# A helical minibinder against RsfS

## The target surface

The binder covered a patch of the bacterial ribosomal silencing factor RsfS where the face of a β-sheet meets an exposed loop and a helical stretch. Aromatic and aliphatic side chains filled much of this patch, with several acidic residues along one edge. The 65-residue minibinder laid its second helix across the surface, while its first helix reached the loop.

Target sequence: MDSQRIAGLSAGAGLEKKALDLEILDLSAITVFADYFVIMSGTSTRQVKAIAEEIEETLSRHKVEPDHIEGEAEGRWILMDYGNTLVHVFLEETRTYYNLERLWGDAPRLTPEDFRADASTEA

Starting binder: RSLEEYLEELKEQIRRVRKKIKRVRYDGDDDDDDEEYEQLLGQLEVLLRIRRIYRRKLRRRRRRR

Predicted complex (target, then binder):
């Protein structure tokens, strides 16, 4: 599955769990190591973990597994490495502190509509 | 842009942030610098975590080829 589809599915799964402030950064013109950062927030560590779990379960249904997940135990900043798409699920206060999108402020922003996040489950 | 170019840019960003941190601690000594210091520490932590992730990806690809 290509990185664009993974970004779209990740965003959709996060929104199903009421993720806030969803941002998709298009890094494809900026770096060769990642095409997209998908960034979103939860209001509690519990919600952050639930968002990450929904993303992982959704992608697993499409036969996509992460290369690595970090920060899952704390639920303050969970990073899910799907190769050329990196998913960042933040606790709101942690996101404000790190201000990740500021570091990549010149990257184009995309919306879920740009990815057609209406992909269905496999038959 | 190549992997080497991206990693070099990331290293340069880390150097820049570290230099700013040292300046704020040594040259800026009023109370307003505490907020800037905390912001710079946060930026550094983000850059270091991203660098570690990409280094892991590179090492994993070499090992699993």

All structures and effects on binding described here were obtained purely by computation, with nothing measured. Each variant was made from, and compared with, the best design up to that point, called the baseline. Substitutions always refer to the binder.

## Charged residues along helix 2

The first variant combined E45Y and R49W. The binder's Glu45 had packed against and hydrogen-bonded to the target's Tyr98. Arg49 had lain on the target's Trp77 and Leu79, formed a salt bridge with Glu70, and hydrogen-bonded to the backbone of Glu70 and Trp77. The modelled interface deteriorated, and the binder could not be placed reliably. Two bulky rings probably could not replace this polar network, though their separate effects were unknown.

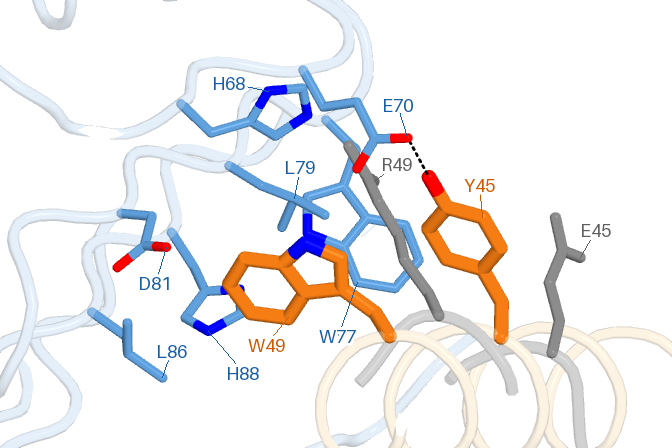
R49W and E45Y, with old side chains in gray, new ones in orange and target residues, including Glu70, Trp77 and Leu79, in blue. These views use one predicted model apiece and draw its polar contacts as dashes; the description keeps to bonds found in a majority of the models.

R52Y and K57P were tried together. Arg52 had formed a salt bridge with the target's Glu70, while Lys57 had paired with Asp81, touched Phe33 and hydrogen-bonded to the Gly83 backbone. Here too the modelled interface deteriorated, leaving no trustworthy pose. Both substitutions removed a positive charge facing an acid, and proline, which lacks a backbone NH, may also have distorted the helix.

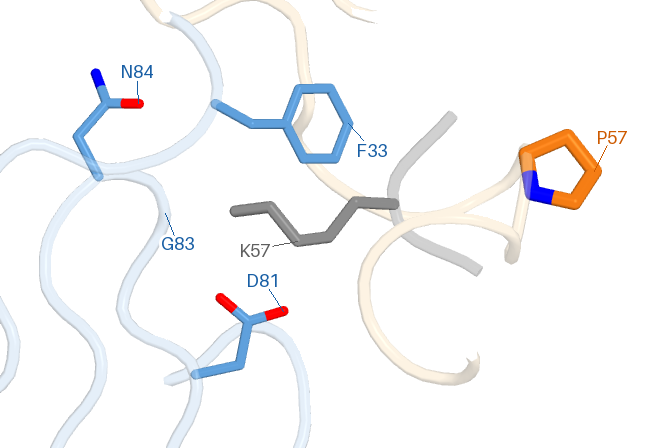
K57P, with the variant laid onto the earlier pose, near the target's Phe33, Asp81 and Gly83.

## Around the target's Phe33 loop

Y6A shortened a helix 1 tyrosine that had rested on the target's Thr31 and Phe33. The modelled interface improved greatly, and this variant became the baseline. Ala6 still touched Phe33, the binder's Glu9 gained contact with Val32 and Phe33, and its Leu10 also reached Phe33. The tyrosine had probably held helix 1 away from the loop. The improvement came despite the binder's Glu38 losing its hydrogen bond to the target's Tyr97, and Lys57 losing its contacts with Phe33 and Gly83.

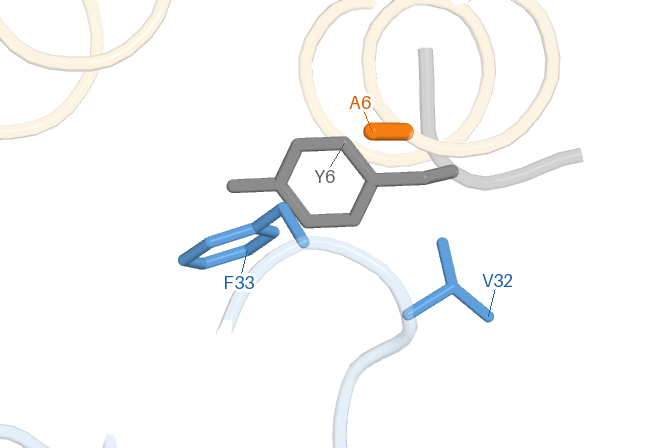
Y6A, with the old binder laid onto the new pose, beside the target's Val32 and Phe33.

The next variant carried E9F and E38L. Glu9 had packed along the target's Thr31, Val32 and Phe33 and hydrogen-bonded to the Val32 backbone, whereas Glu38 no longer had a stable partner. The modelled interface was essentially unchanged. Phe9 kept the packing without the hydrogen bond, and Leu38 made no lasting contact, suggesting that this bond was dispensable.

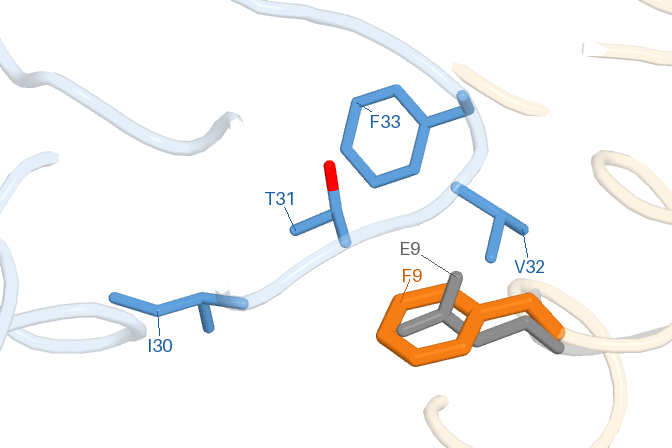
E9F beside target residues Ile30, Thr31, Val32 and Phe33.

E9F was then paired with I50M, which replaced a helix 2 isoleucine nestled among the target's Phe33, Phe37 and Trp104. This time the modelled interface deteriorated. Met50 touched only Phe37, Phe9 missed Val32, and the binder's Leu10 lost Phe33, although its Tyr54 gained the target's Leu86. Since E9F had been tolerated in the previous pairing, the likelier cause was a poor fit of flexible, unbranched methionine among the rings.

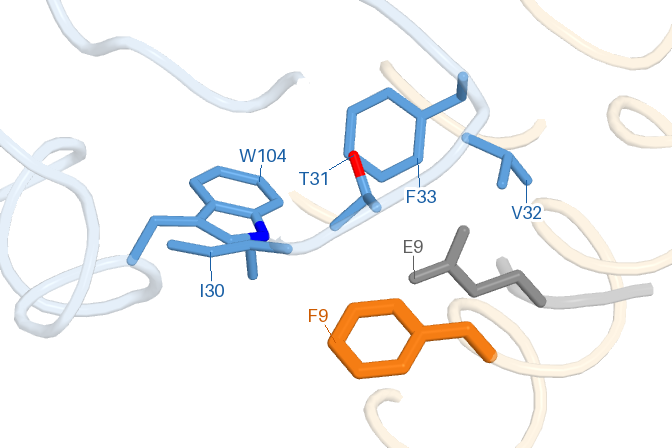
E9F, from the variant with I50M, near the target's Thr31, Val32, Phe33 and Trp104.

On its own, E9Q removed the charge from the same loop-facing glutamate. The modelled interface held steady. Gln9 kept the packing and hydrogen-bonded to the backbone of both Ile30 and Val32 in the target, while the binder's Gln39 lost a hydrogen bond to the target's Arg102. Position 9 apparently did not need a charge.

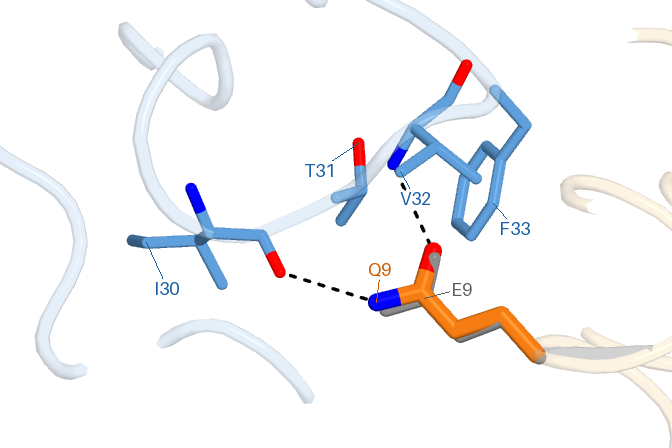
E9Q alongside the target's Ile30, Thr31, Val32 and Phe33.

Y54W enlarged a helix 2 tyrosine that had packed against the target's Phe33 and hydrogen-bonded to its backbone. There was no appreciable change in the modelled interface. Trp54 made both contacts, plausibly because it also combines an aromatic ring with a hydrogen-bond donor. The baseline kept its tyrosine.

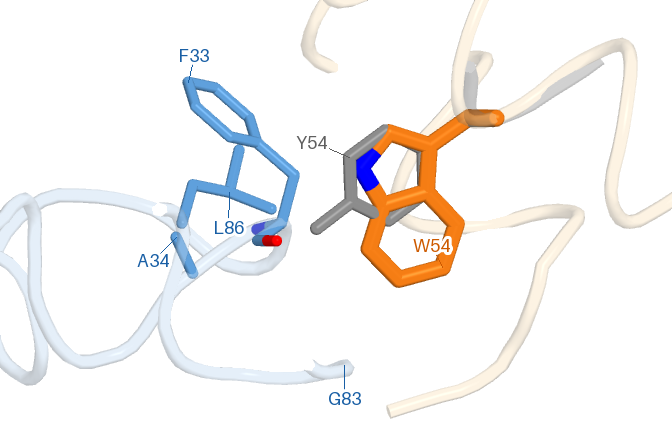
Y54W with the target's Phe33, Ala34, Gly83 and Leu86.

## The sheet face and the edges of the site

R1V and R49A removed two arginines. Arg1 had touched the target's Val32 and paired with Asp35, and Arg49 had held its network around Glu70, Trp77 and Leu79. The modelled interface deteriorated. Val1 retained only the Val32 contact and Ala49 only some packing on Trp77, while the binder's Val46 lost the target's Leu103. Arg49 gave up more and was the likelier cause, consistent with the R49W variant, but neither substitution was tested alone.

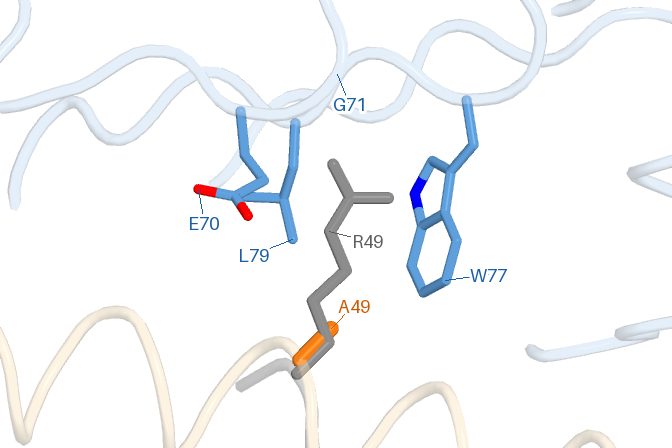
R49A over the target's Glu70, Gly71, Trp77 and Leu79.

In the I53L and R61A variant, the isoleucine had sat on the target's Glu70, Leu79 and Asp81, and the arginine had made no persistent contact. The modelled interface improved, and both substitutions entered the baseline. Leu53 kept Leu79 and Asp81 and exchanged Glu70 for His68 and Leu86, while Ala61 stayed out of contact. Leucine branches farther from the backbone and may have fitted the sheet better, although a contribution from R61A could not be excluded.

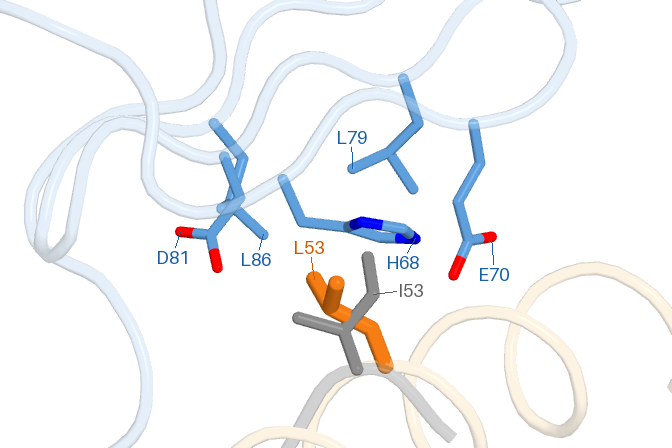
I53L against the target's His68, Glu70, Leu79, Asp81 and Leu86.

E9Q was repeated on this baseline, where Glu9 still lay along the target's Thr31, Val32 and Phe33 and bonded to the Val32 backbone. Again the modelled interface stayed level. Gln9 hydrogen-bonded to the backbone of Ile30 and Val32 but no longer touched Phe33, an exchange that seemed to bring no net benefit.

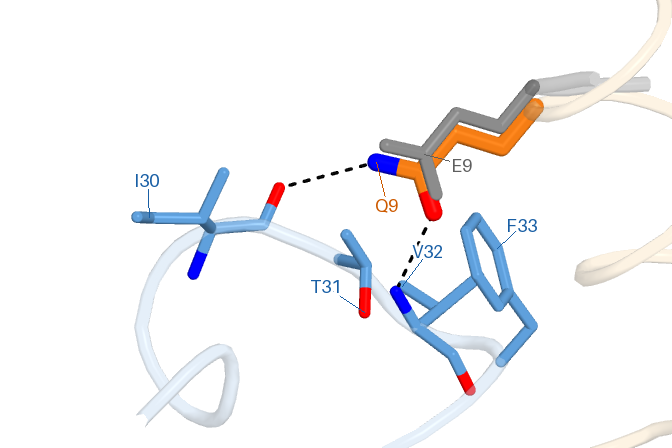
E9Q on the updated baseline, next to the target's Ile30, Thr31, Val32 and Phe33.

E5G and Q39E altered a glutamate that had only grazed the target's Val32 and a glutamine that had hydrogen-bonded to its Arg102. The modelled interface neither improved nor deteriorated. Gly5 remained marginal, and Glu39 formed a salt bridge with Arg102. Such a pair may add little over a hydrogen bond if water competes for both charges.

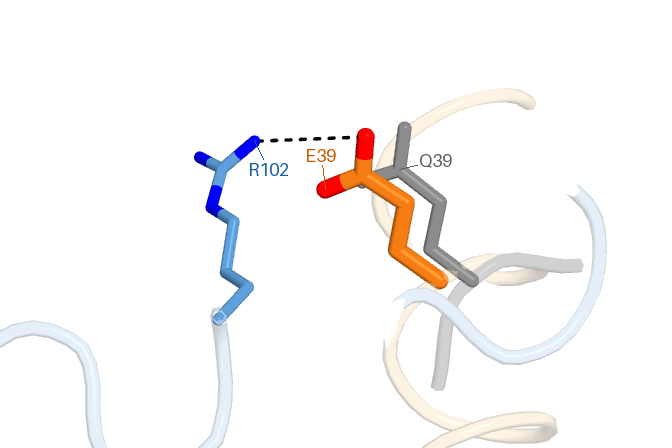
Q39E facing the target's Arg102.

E5R changed the same peripheral glutamate, together with R56M, at an arginine that had lain against and hydrogen-bonded to the target's His68. The pair left the modelled interface much as it was. Arg5 hardly reached Val32, Met56 kept the His68 packing, and the binder's Arg60 gained a hydrogen bond to the backbone of the target's Asp67. The bond to His68 appeared replaceable.

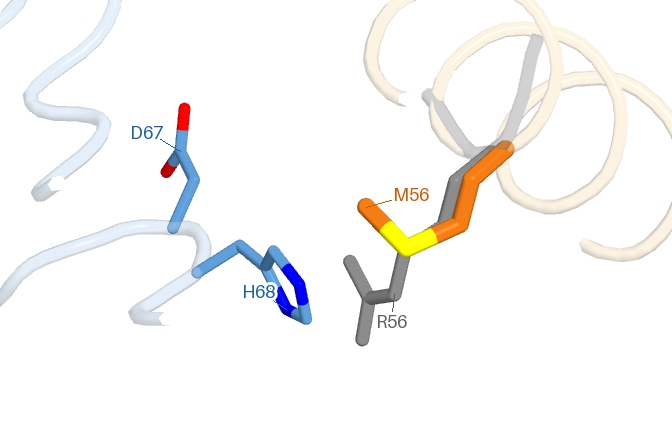
R56M near the target's Asp67 and His68.

V46I and L53A enlarged one side chain and trimmed another. Val46 had sat among the target's Trp77, Tyr98, Leu100 and Leu103, and Leu53 had covered His68, Leu79, Asp81 and Leu86. The modelled interface deteriorated sharply. Ile46 kept its neighbours and added Trp104, but Ala53 only brushed Leu79 and Asp81. A gap over the sheet was the most plausible explanation, though crowding by Ile46 remained possible.

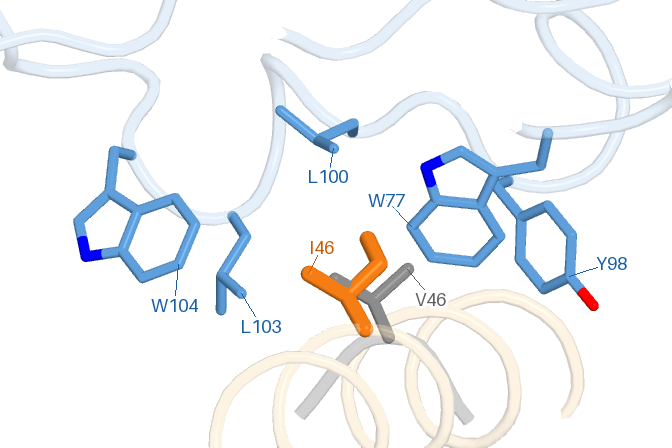
V46I among the target's Trp77, Tyr98, Leu100, Leu103 and Trp104.

R56F put a ring in place of the arginine bonded to the target's His68. The modelled interface was about the same. Phe56 packed against His68, and the binder's Arg60 again picked up the backbone of the target's Asp67. As with methionine, a sizeable side chain seemed sufficient here, whether charged or not.

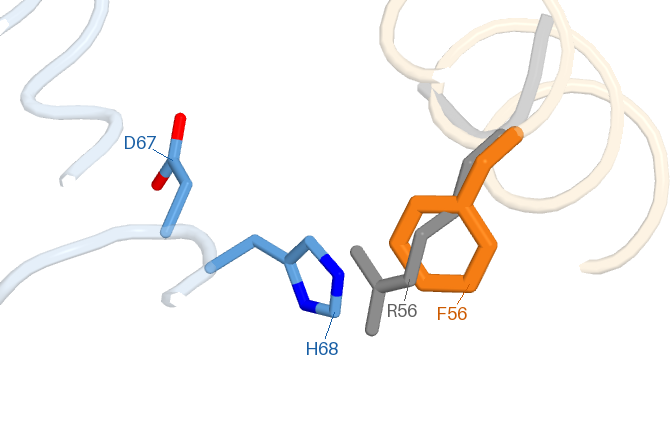
R56F beside the target's Asp67 and His68.

## The hydrophobic patch from Trp77 to Phe33

V46S placed a small polar residue where valine had contacted the target's Trp77, Tyr98, Leu100 and Leu103. Little changed in the quality of the modelled interface. Ser46 kept only the Trp77 packing but hydrogen-bonded to the Tyr98 backbone. Elsewhere in the binder, Gln13 gained the target's Trp104, Glu45 lost its bond to Tyr98, and Ile50 lost Phe33. The gains may have offset the losses, and Val46 was retained.

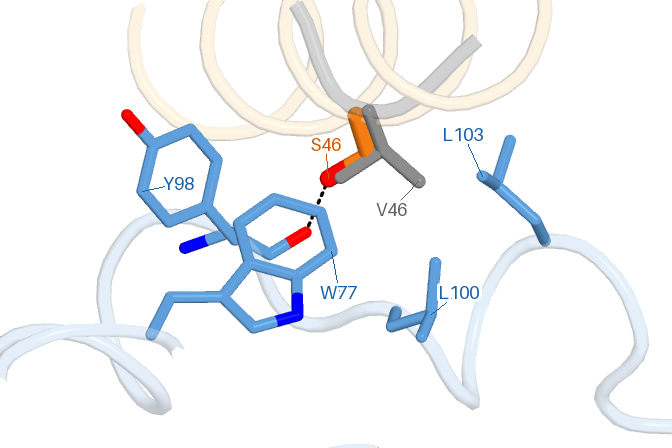
V46S among the target's Trp77, Tyr98, Leu100 and Leu103.

Y54Q removed the ring that had packed against the target's Phe33 and bonded to its backbone. The modelled interface deteriorated. Gln54 still touched Phe33 but made no hydrogen bond, and the binder's Lys57 lost a salt bridge to the target's Asp67. New contacts from the binder's Val46 to Trp104 and from its Arg49 to Leu79 did not compensate. Glutamine probably lacked the reach and flat surface shared by tyrosine and tryptophan.

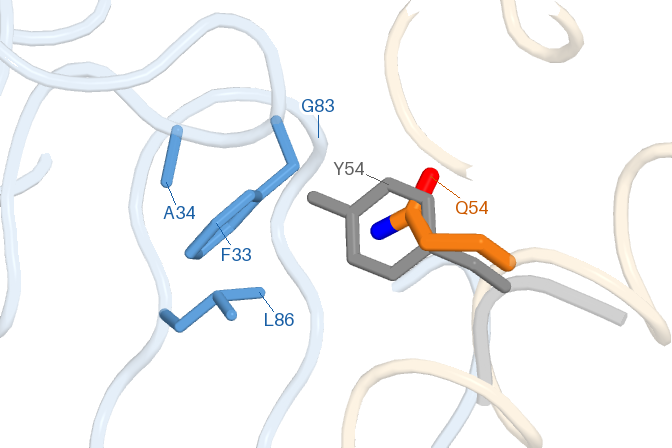
Y54Q near the target's Phe33, Ala34, Gly83 and Leu86.

Y54D exchanged the same Phe33-facing tyrosine for a short acid. The deterioration of the modelled interface was large. Asp54 scarcely reached the target's Phe33, the binder's Leu53 lost Leu86 and its Lys57 lost Asp67, although Arg49 gained Leu79. Aspartate likely left more space unfilled than glutamine while bringing a charge next to a nonpolar surface.

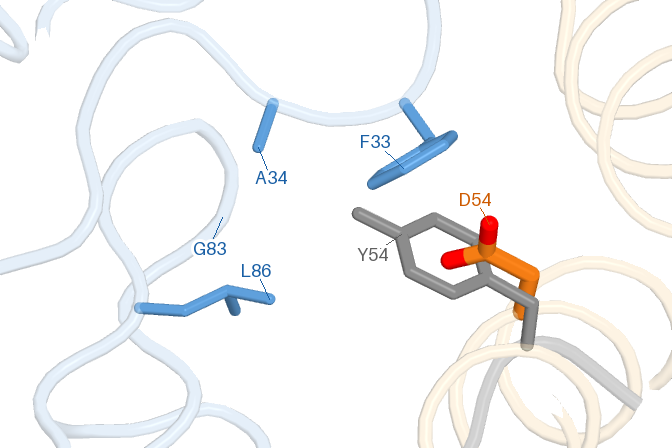
Y54D near the target's Phe33, Ala34, Gly83 and Leu86.

Q43W and I50L were introduced together. Gln43 had touched only the target's Leu103, and Ile50 had packed among Phe33, Phe37 and Trp104. The modelled interface improved, and both were kept. Leu50 preserved its aromatic neighbours, while Trp43 packed against Arg102 and Leu103 and hydrogen-bonded to the backbone of Tyr98 and Asn99. The binder's Gln39 left the target's Arg102 to engage Asn99 and the Tyr98 backbone. The wider coverage pointed to Trp43, but the two substitutions were never separated.

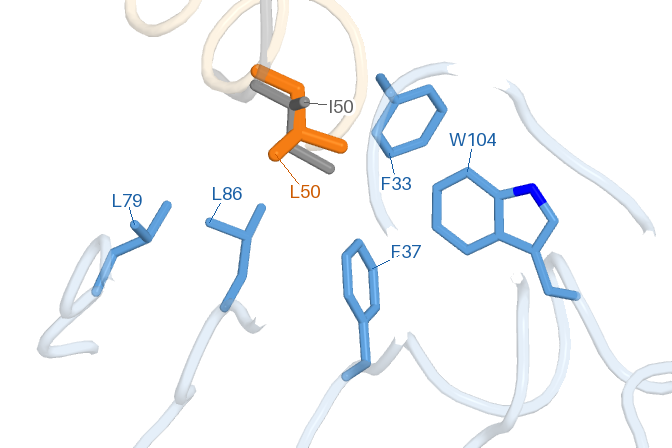
I50L among the target's Phe33, Phe37, Leu79, Leu86 and Trp104.

## The resulting design

That variant was the best overall and carried Y6A, Q43W, I50L, I53L and R61A. Its modelled interface was confidently predicted and greatly improved over that of the starting binder.

Final binder: RSLEEALEELKEQIRRVRKKIKRVRYDGDDDDDDEEYEQLLGWLEVLLRLRRLYRRKLRRARRRR

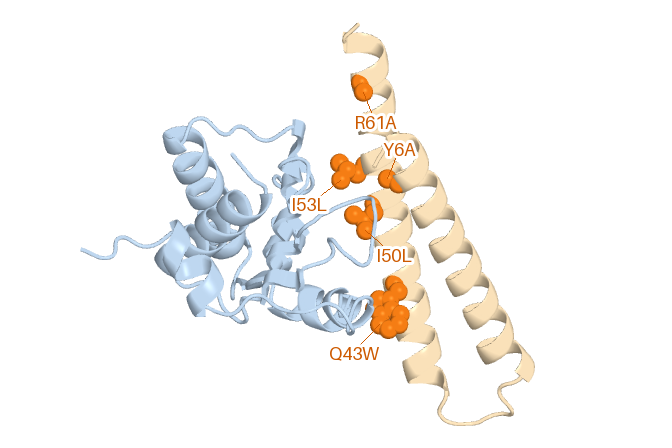
The whole final complex, with the target in pale blue, the binder in pale orange and side chains that differ from the start as orange spheres.

## What RsfS wants from a binder

The predictions favored close packing around the target's Phe33. That meant a small residue such as alanine at binder position 6, apparently letting positions 9 and 10 reach the loop, and a hydrogen-bonding aromatic, tyrosine or tryptophan, at 54. These preferences rested on single substitutions and were the best supported.

Paired substitutions suggested leucine at binder position 53 over the sheet, leucine or isoleucine at 50 among the target's rings, and tryptophan at 43 against the target's Arg102 and Leu103. They also argued for keeping Arg49, and less directly Arg52 and Lys57, opposite the target's Glu70 and Asp81. Binder positions 5, 9, 38, 39 and 56 appeared more forgiving, and 46 accepted serine.

The models disfavored the bulky tyrosine at binder position 6 and glutamine or, especially, aspartate at 54. With less certainty, they also argued against alanine at 53, methionine at 50, loss of the arginine at 49, and proline within the binding helix.